The chemical problem at this site on a non-canonical purine NTP pyrophosphatase from a Candidatus Saccharibacteria bacterium is to cover a patch of phenylalanine, leucine and methionine while accommodating the lysines and glutamines around it. The starting binder is a 75-residue minibinder with three helices.

Target sequence: MQLTLVTGNKHKAEEWRRMMPADFKLTSHAVDLDELQSLDADAVIEHKVRQAYAQLGVPVVVEDVMSGLDELKGLPGPFIKFFVDQLGPDALHKMHKGSNKATATCTIGYFDGSHLIIARGVVHGQAVEPRGDTRFGFDCSFLPDGQDQTFGQMPRGLKDKVSHRALAIQDLVHQLRAL

Starting binder sequence: MKSLEEMFLKMKLSPEQAKLFAKMMDIFEERVEEELKKKDSSDSEEGKELKEKLERFRELRKSFNELAESLGFDE

Structure prediction before any mutation:
């Protein structure tokens, strides 16, 4: 099955290529998209994927990552990149006041002109002082429940199995095969 | 972006979500101020860039609070 991942982020594209089953042929392509400003993850991803399809005219996938503190009911959520850009990769840890419990969610949209699929992966964890690779978002400061390493410390093979992106891709593939 | 007001009008926040968003913005401003104090001078290129971004965020917050007040939401 042929899919086009619409992203300008090479790190995301590399992770997708590793996680997608071999019977899916994935290419990546960057386009300018208007971003919907909403806390509704489904509305945001549907807006994004339909816009991407309108520009490319082929089956497309898009993703958004949300992350936040459980004490703030998932905020900053869709705005997490802004907070990381301003406060650094440990933004969630810097912003916690009581609990450091945090959640990372990857939402994927698929559209082929006929079928709309929304897939999701959710990882619960803790916002901690940075450990490991600081180059990738909040990875060095997110410690998933059940793990002893942050996403920034994890070997690639482990992260590719347990991350919110990995779980979301598994859900997408499951739904695509049921079409 | 067309305008901040258009962005706020399209955000569909419950009263509980609006209160949590305001709390988050208060924490964010406090943490940015702490980061500015850690730098040697707020006149550094990093400090100036952070101040500019904070000012844009404060404008967004002010517009949000004015809209919420006009709609009868607390905070």
């Amino acid at each position: 099955m042929q899919l086009t991942l619409v992203t300008g982020n090479k790190h995301k594209a590399e992770e997708w290529r590793r996680m997608m089953p071999a019977d899916f042929k994935l290419t990546s392509h960057a386009v300018d998209l208007d971003e919907l400003q909403s806390l509704d993850a489904d509305a945001v991803i549907e807006h994004k994927v339909r816009q991407a399809y309108a520009q490319l005219g082929v089956p497309v996938v898009v993703e958004d990552v949300m992350s936040g503190l459980d004490e703030l009911k998932g905020l900053p959520g869709p705005f997490i990149k802004f907070f990381v850009d301003q406060l650094g990769p440990d933004a969630l840890h810097k912003m916690h006041k009581g609990s450091n419990k945090a959640t990372a969610t990857c939402t994927i949209g698929y559209f082929d002109g006929s079928h709309l699929i929304i897939a999701r992966g959710v990882v619960h964890g803790q916002a901690v002082e940075p450990r490991g690779d600081t180059r990738f978002g909040f990875d060095c400061s997110f410690l998933p429940d059940g793990q002893d390493q942050t996403f920034g410390q994890m070997p690639r093979g482990l992260k590719d199995k347990v991350s919110h992106r990995a779980l979301a891709i598994q859900d997408l593939v499951h739904q695509l095969r049921a079409l | 972006m067309k305008s901040l007001e258009e962005m706020f009008l399209k955000m569909k926040l419950s009263p509980e979500q609006a209160k949590l968003f305001a709390k988050m913005m208060d924490i964010f401003e406090e943490r940015v101020e702490e980061e500015l104090k850690k730098k040697d001078s707020s006149d550094s290129e990093e400090g100036k860039e952070l101040k500019e971004k904070l000012e844009r965020f404060r404008e967004l917050r002010k517009s949000f609070n004015e809209l919420a007040e006009s709609l009868g939401f607390d905070e």

Every verdict on binding here comes from scoring the interfaces of predicted structures, so neither structures nor outcomes are measured.

Binder helix 2 initially lays Phe21, Met24 and Phe28 across the patch, while its Glu30 and Glu35 pair with target Lys97 and Lys94. Helix 1 lies by target Gln37 and Phe79, and helix 3 reaches target Gln86. Each mutant is made from, and compared with, the incumbent, the best design so far.

In silico, M24F+E35A should lower affinity for the target. Binder Met24 sits among target Leu72, Leu75, Pro76 and Phe83, where a rigid ring may fit less well than a flexible chain, and alanine cannot keep the salt bridge to target Lys94. The mutant has no reliable pose, so either substitution could be responsible.

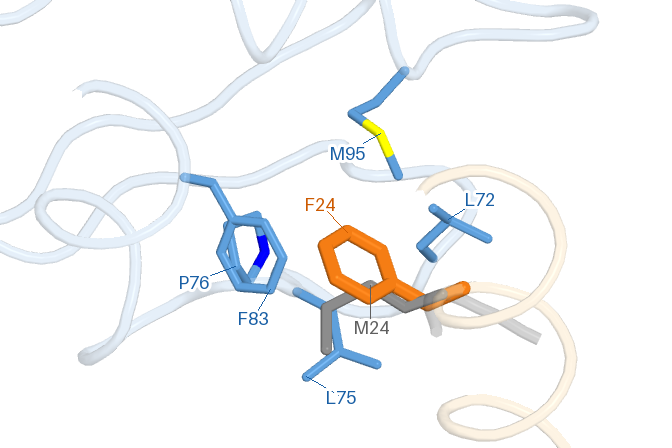
M24F beside target Leu72, Leu75, Pro76 and Phe83, with the old side chain gray, the new one orange and target residues blue. Here and below, any dashes link polar atoms that lie close in one sampled model; the text counts only contacts that most of the models share.

The complex with the binder bearing M24I+E30K is likely far looser than with the incumbent. The prediction cannot settle on a placement. Isoleucine branches near the backbone and lacks methionine's reach, while lysine at binder position 30 would turn an attraction to target Lys97 into repulsion; both are plausible costs.

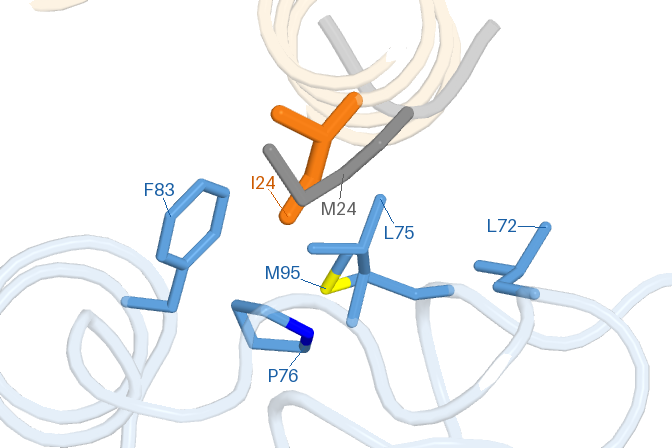
M24I among target Leu72, Leu75, Pro76, Phe83 and Met95.

The I27T+F28A change is predicted to be neutral for binding and is not kept. Binder Thr27 touches target Met95 and Lys97 as isoleucine does. Ala28 only grazes target Leu87, giving up the ring's contacts with Phe82, Phe83 and Gln86. New packing of binder Met24 on target Met95, and binder Met25 on target Phe83, may compensate, or the ring may contribute less than its size suggests.

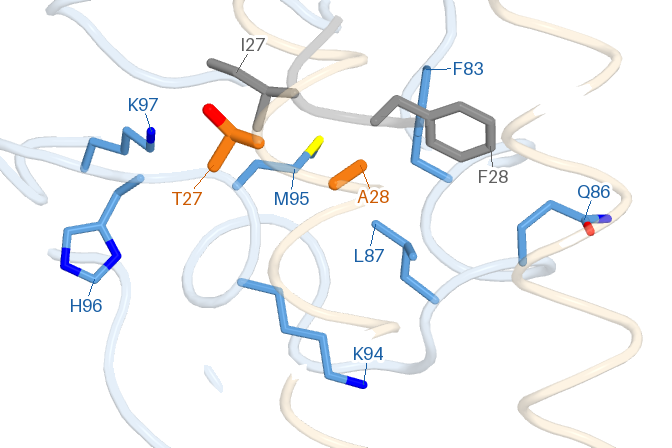
I27T+F28A near target Phe83, Leu87, Met95 and Lys97.

By calculation, M1Q+E35L should not alter affinity, and the incumbent stays. Binder position 1 has no lasting contact with either side chain. Leu35 trades the salt bridge with target Lys94 for a faint touch on Leu87, which suggests that this ion pair is dispensable, as solvent-exposed pairs often are.

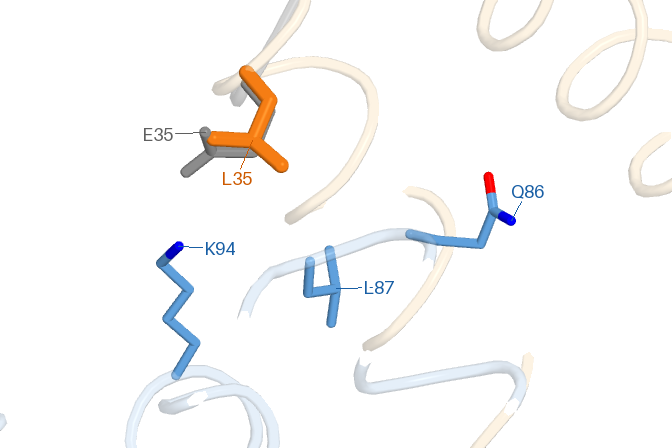
E35L near target Gln86, Leu87 and Lys94.

With M7Y+E16H, the modelled complex is likely looser. Binder Met7 rests against target Gln37, whereas Glu16 has no steady partner. A bulky tyrosine may sit poorly on helix 1, but without a dependable pose an effect of the histidine cannot be excluded.

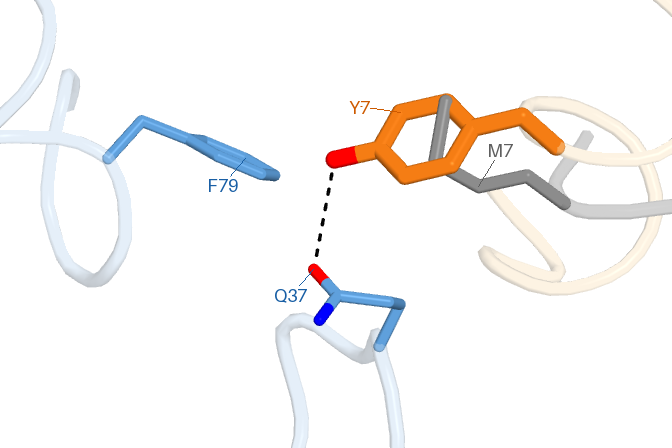
M7Y beside target Gln37 and Phe79.

The I27T+F28L change is predicted to help binding, and this mutant becomes the incumbent. Binder Leu28 keeps target Phe83 and Leu87 but exchanges Phe82 and Gln86 for Lys94 and Met95. Binder Thr27 keeps target Met95 and releases Lys97. Helix 1 also engages more, with binder Leu4 reaching target Phe79 and binder Met11 reaching target Ser38 and Pro78, although binder Lys23 and Arg31 lose some contacts. I27T+F28A differs from this mutant only at position 28, so leucine is favored over alanine there, probably because it fills nonpolar space that a methyl leaves open.

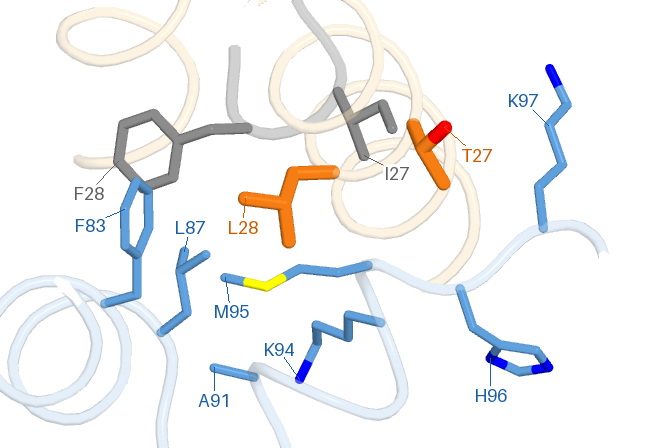
I27T+F28L with target Phe83, Leu87, Lys94, Met95 and Lys97.

In silico, T27I+K53R should lower affinity. Binder Ile27 regains target Lys97, and Arg53 keeps the lysine's packing and backbone hydrogen bond with target Gln86. Binder Met11 loses target Pro78, but the contacts at the substituted positions do not explain the decline.

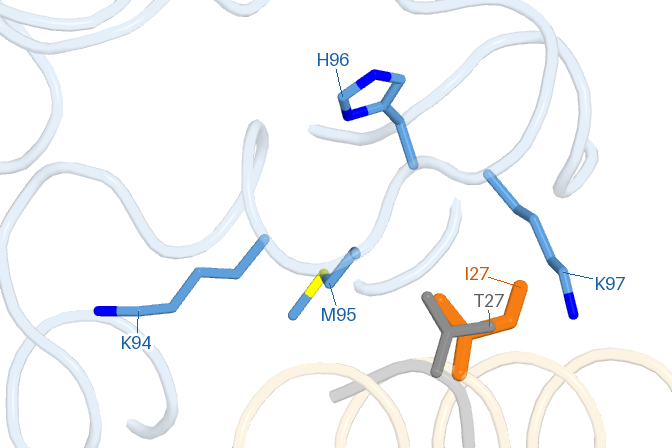
T27I beside target Lys94, Met95, His96 and Lys97.

The complex bearing L20Y+L28R is likely far looser in the prediction, which gives no trustworthy pose. Binder Leu20 lies against target Leu72 and Lys73, where tyrosine would add bulk. Arginine at binder position 28 would bring a charge among target Phe83, Leu87 and Met95, close to the positive Lys94, and seems the likelier liability.

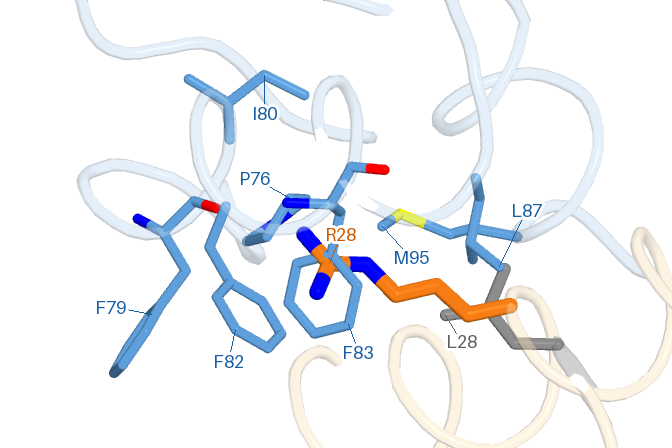
L28R laid onto the incumbent's pose, near target Phe79, Phe83, Leu87 and Met95.

The L13F+L28K change is expected to hurt binding severely. The binder again cannot be placed with confidence, consistent with a penalty for stripping water from a charge at position 28. However, phenylalanine may also disturb the fit of the binder's loop residue 13 against target Leu39.

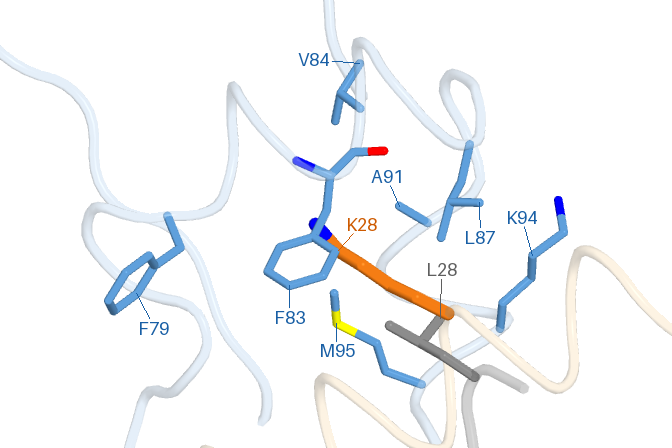
L28K laid onto the incumbent's pose, near target Phe83, Leu87, Lys94 and Met95.

By calculation, K10D+Q17R should lower affinity greatly. Binder Lys10 lies along target Gln37, and binder Gln17 just brushes target Leu39 and Leu75. Aspartate is short and a poor helix former, and arginine would put charge beside those leucines, though no reliable pose is available to support either explanation.

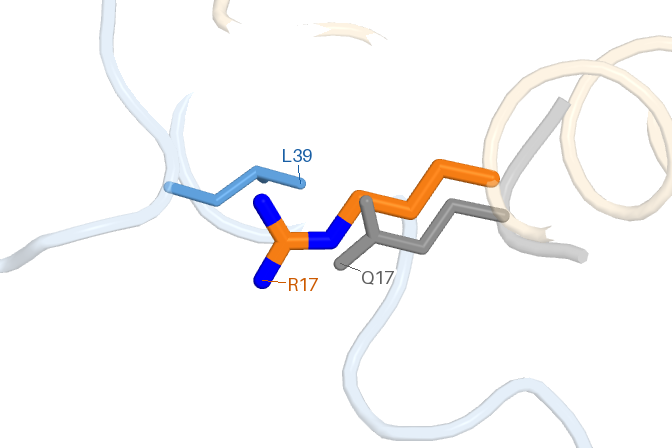
Q17R beside target Leu39.

With M7W+K10L, the modelled complex is likely far looser and its geometry is uncertain. In the incumbent, binder Met7 meets target Phe79, and tryptophan may be too large for that space, echoing the tyrosine mutant. Leucine also replaces binder Lys10 beside the polar target Gln37, so bulk need not be the whole cause.

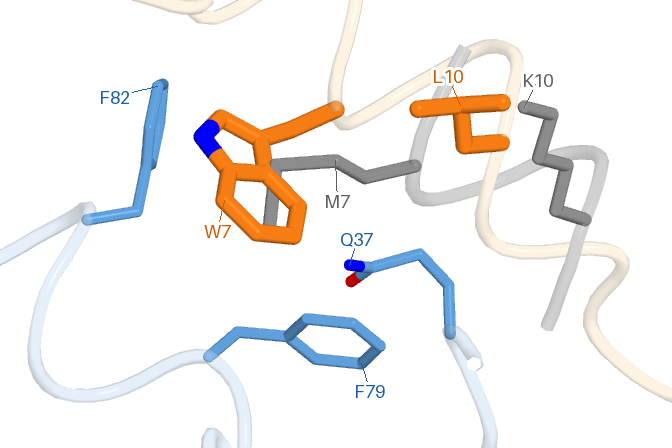
M7W+K10L near target Gln37, Phe79 and Phe82.

The L4F+R31F change is predicted to hurt binding badly, leaving no well-defined pose. Binder Leu4 touches target Phe79 and Phe82, while binder Arg31 lies against target Lys94 and hydrogen-bonds to the backbone of His96. Phenylalanine preserves the nonpolar character of position 4 but cannot supply that side-chain hydrogen bond, making position 31 the stronger suspect.

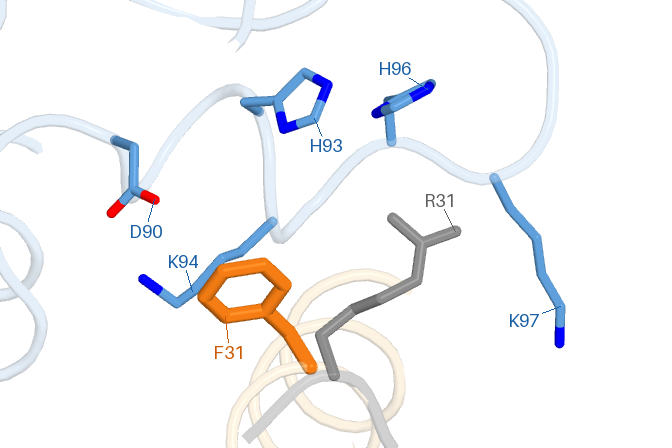
R31F laid onto the incumbent's pose, near target His93, Lys94, His96 and Lys97.

In silico, L28M+R31A should lower affinity sharply. No firm placement emerges. Methionine keeps binder position 28 hydrophobic, though with a different shape, whereas alanine removes both the packing and the hydrogen bond of binder Arg31. This points to the arginine again without isolating it.

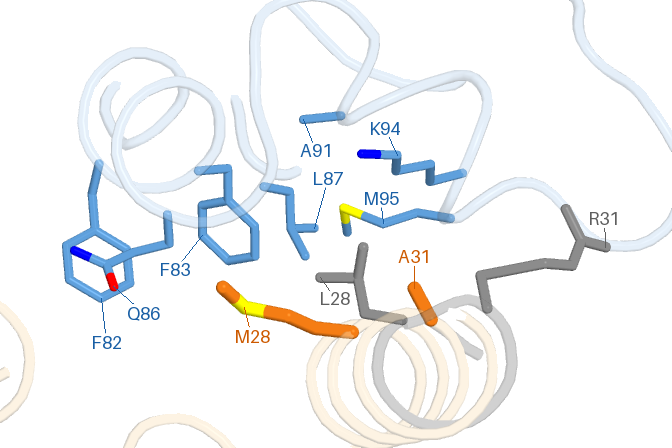
L28M+R31A with target Phe83, Leu87, Lys94 and Met95.

The complex bearing L4F+F57I is predicted to be tighter, and both substitutions are carried forward. Binder Phe4 settles on target Phe82 and lets go of Phe79, while binder position 57 moves from target Phe83 to Leu87. Binder Met7 gains target Phe82, and binder Arg31 and Lys53 gain hydrogen bonds to the backbones of target His93 and Leu87, respectively. A ring added on helix 1 and removed from helix 3 may let the bundle seat better. Since Phe4 is acceptable here, R31F looks more likely to explain the L4F+R31F result.

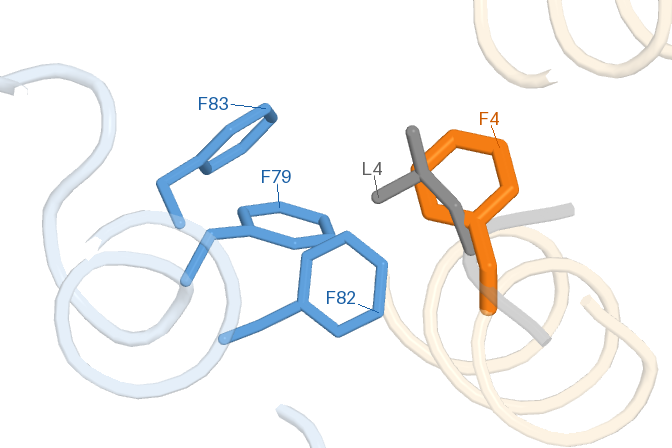
L4F beside target Phe79, Phe82 and Phe83.

The F4N+L20V change is expected to hurt binding greatly. Binder Asn4 loses target Phe82, and binder Met11 loses target Gln37, Ser38 and Pro78. Binder Val20 keeps target Leu72 but swaps Lys73 for Leu75. The pattern suggests that helix 1 loosens without a hydrophobic anchor, although the shorter valine may contribute.

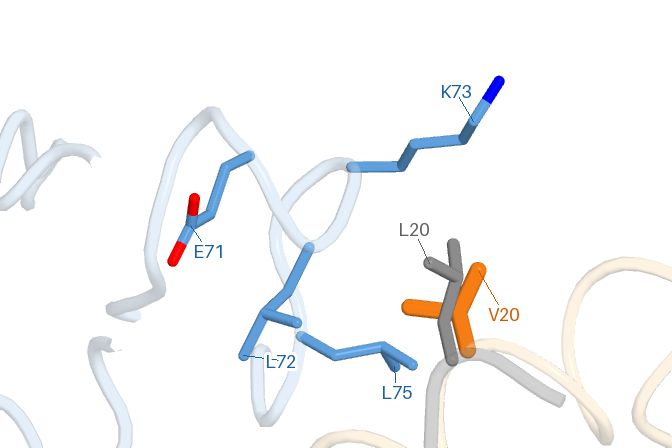
L20V near target Glu71, Leu72, Lys73 and Leu75.

By calculation, L13H+E16Y should lower affinity. Binder His13 gives up the leucine's contact with target Leu39, while binder Tyr16 leans on target Lys73, which the glutamate only skims. The pose shifts: binder Thr27 gains a hydrogen bond to target Lys97, and helix 1 gains contacts with target Phe79 and Leu39 but loses others with Phe82, Gln37 and Ser38. The new contacts apparently do not repay the old.

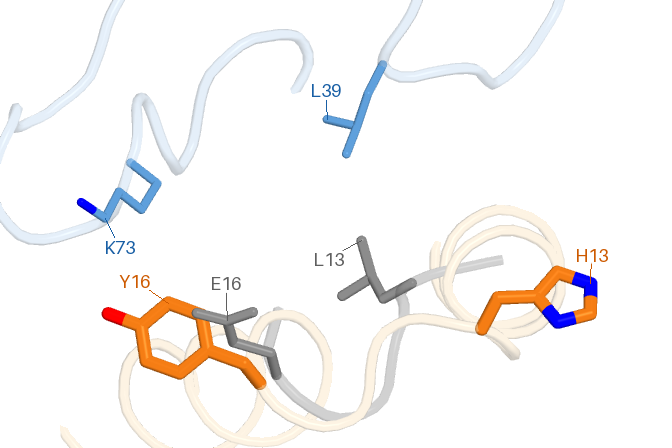
L13H+E16Y with target Leu39 and Lys73.

With F8L+L71R, the modelled complex is likely tighter, and the mutant becomes the incumbent. Binder Leu8 fits against target Phe79, which the larger phenylalanine hardly reaches, so shape may matter more than size here. Binder position 71 has no steady target contact before or after. The leucine offers the visible explanation, but an indirect effect of the arginine remains possible.

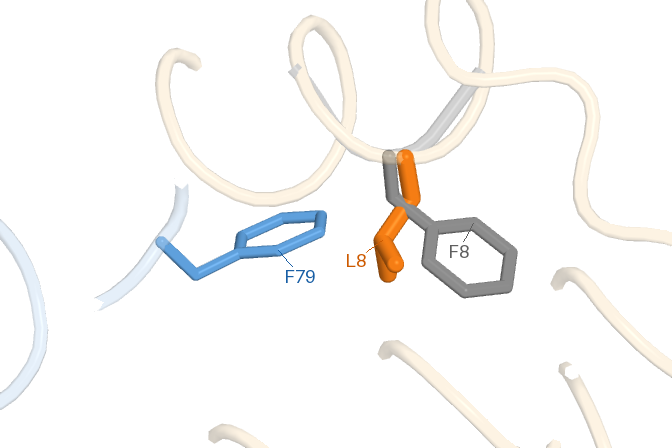
F8L beside target Phe79.

The best design overall carries L4F+F8L+I27T+F28L+F57I+L71R and is predicted to bind far better than the starting binder, with a confidently modelled interface.

Final binder sequence: MKSFEEMLLKMKLSPEQAKLFAKMMDTLEERVEEELKKKDSSDSEEGKELKEKLERIRELRKSFNELAESRGFDE

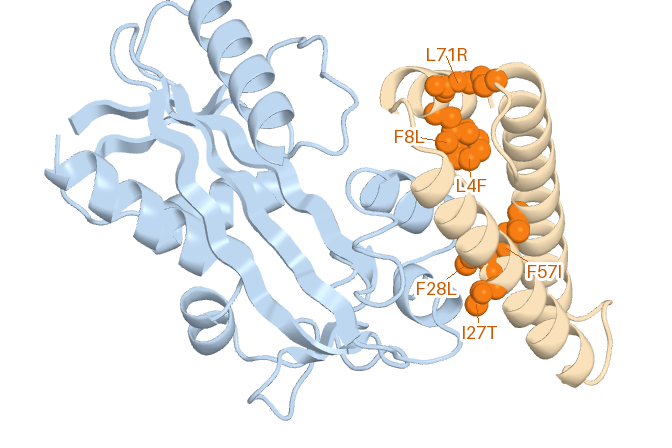
The final complex, with the target pale blue, the binder pale orange and side chains that differ from the start as orange spheres.

For this target, the predictions favor a hydrophobic center on binder helix 2, with Phe21, a flexible Met24 and a medium-sized Leu28 covering target Leu75, Phe83, Leu87 and Met95, a small Thr27 alongside, and support from Ile57 on helix 3. On helix 1, they favor Phe4, Met7 and Leu8 around target Phe79 and Phe82, with binder Lys10 and Met11 along the target loop at Gln37. At the rim, they favor binder Arg31 donating hydrogen bonds to the target backbone. Binder Glu30 opposite target Lys97 seems worth keeping, whereas the Glu35 salt bridge looks optional.

The predictions disfavor mutants with positive charge at binder position 28 or 30, large rings at 7, ring or branched replacements for Met24, polar residues at 4 or 13, or loss of Lys10 or Arg31. Each of these cautions rests on paired substitutions, so the blame on any single position remains an inference.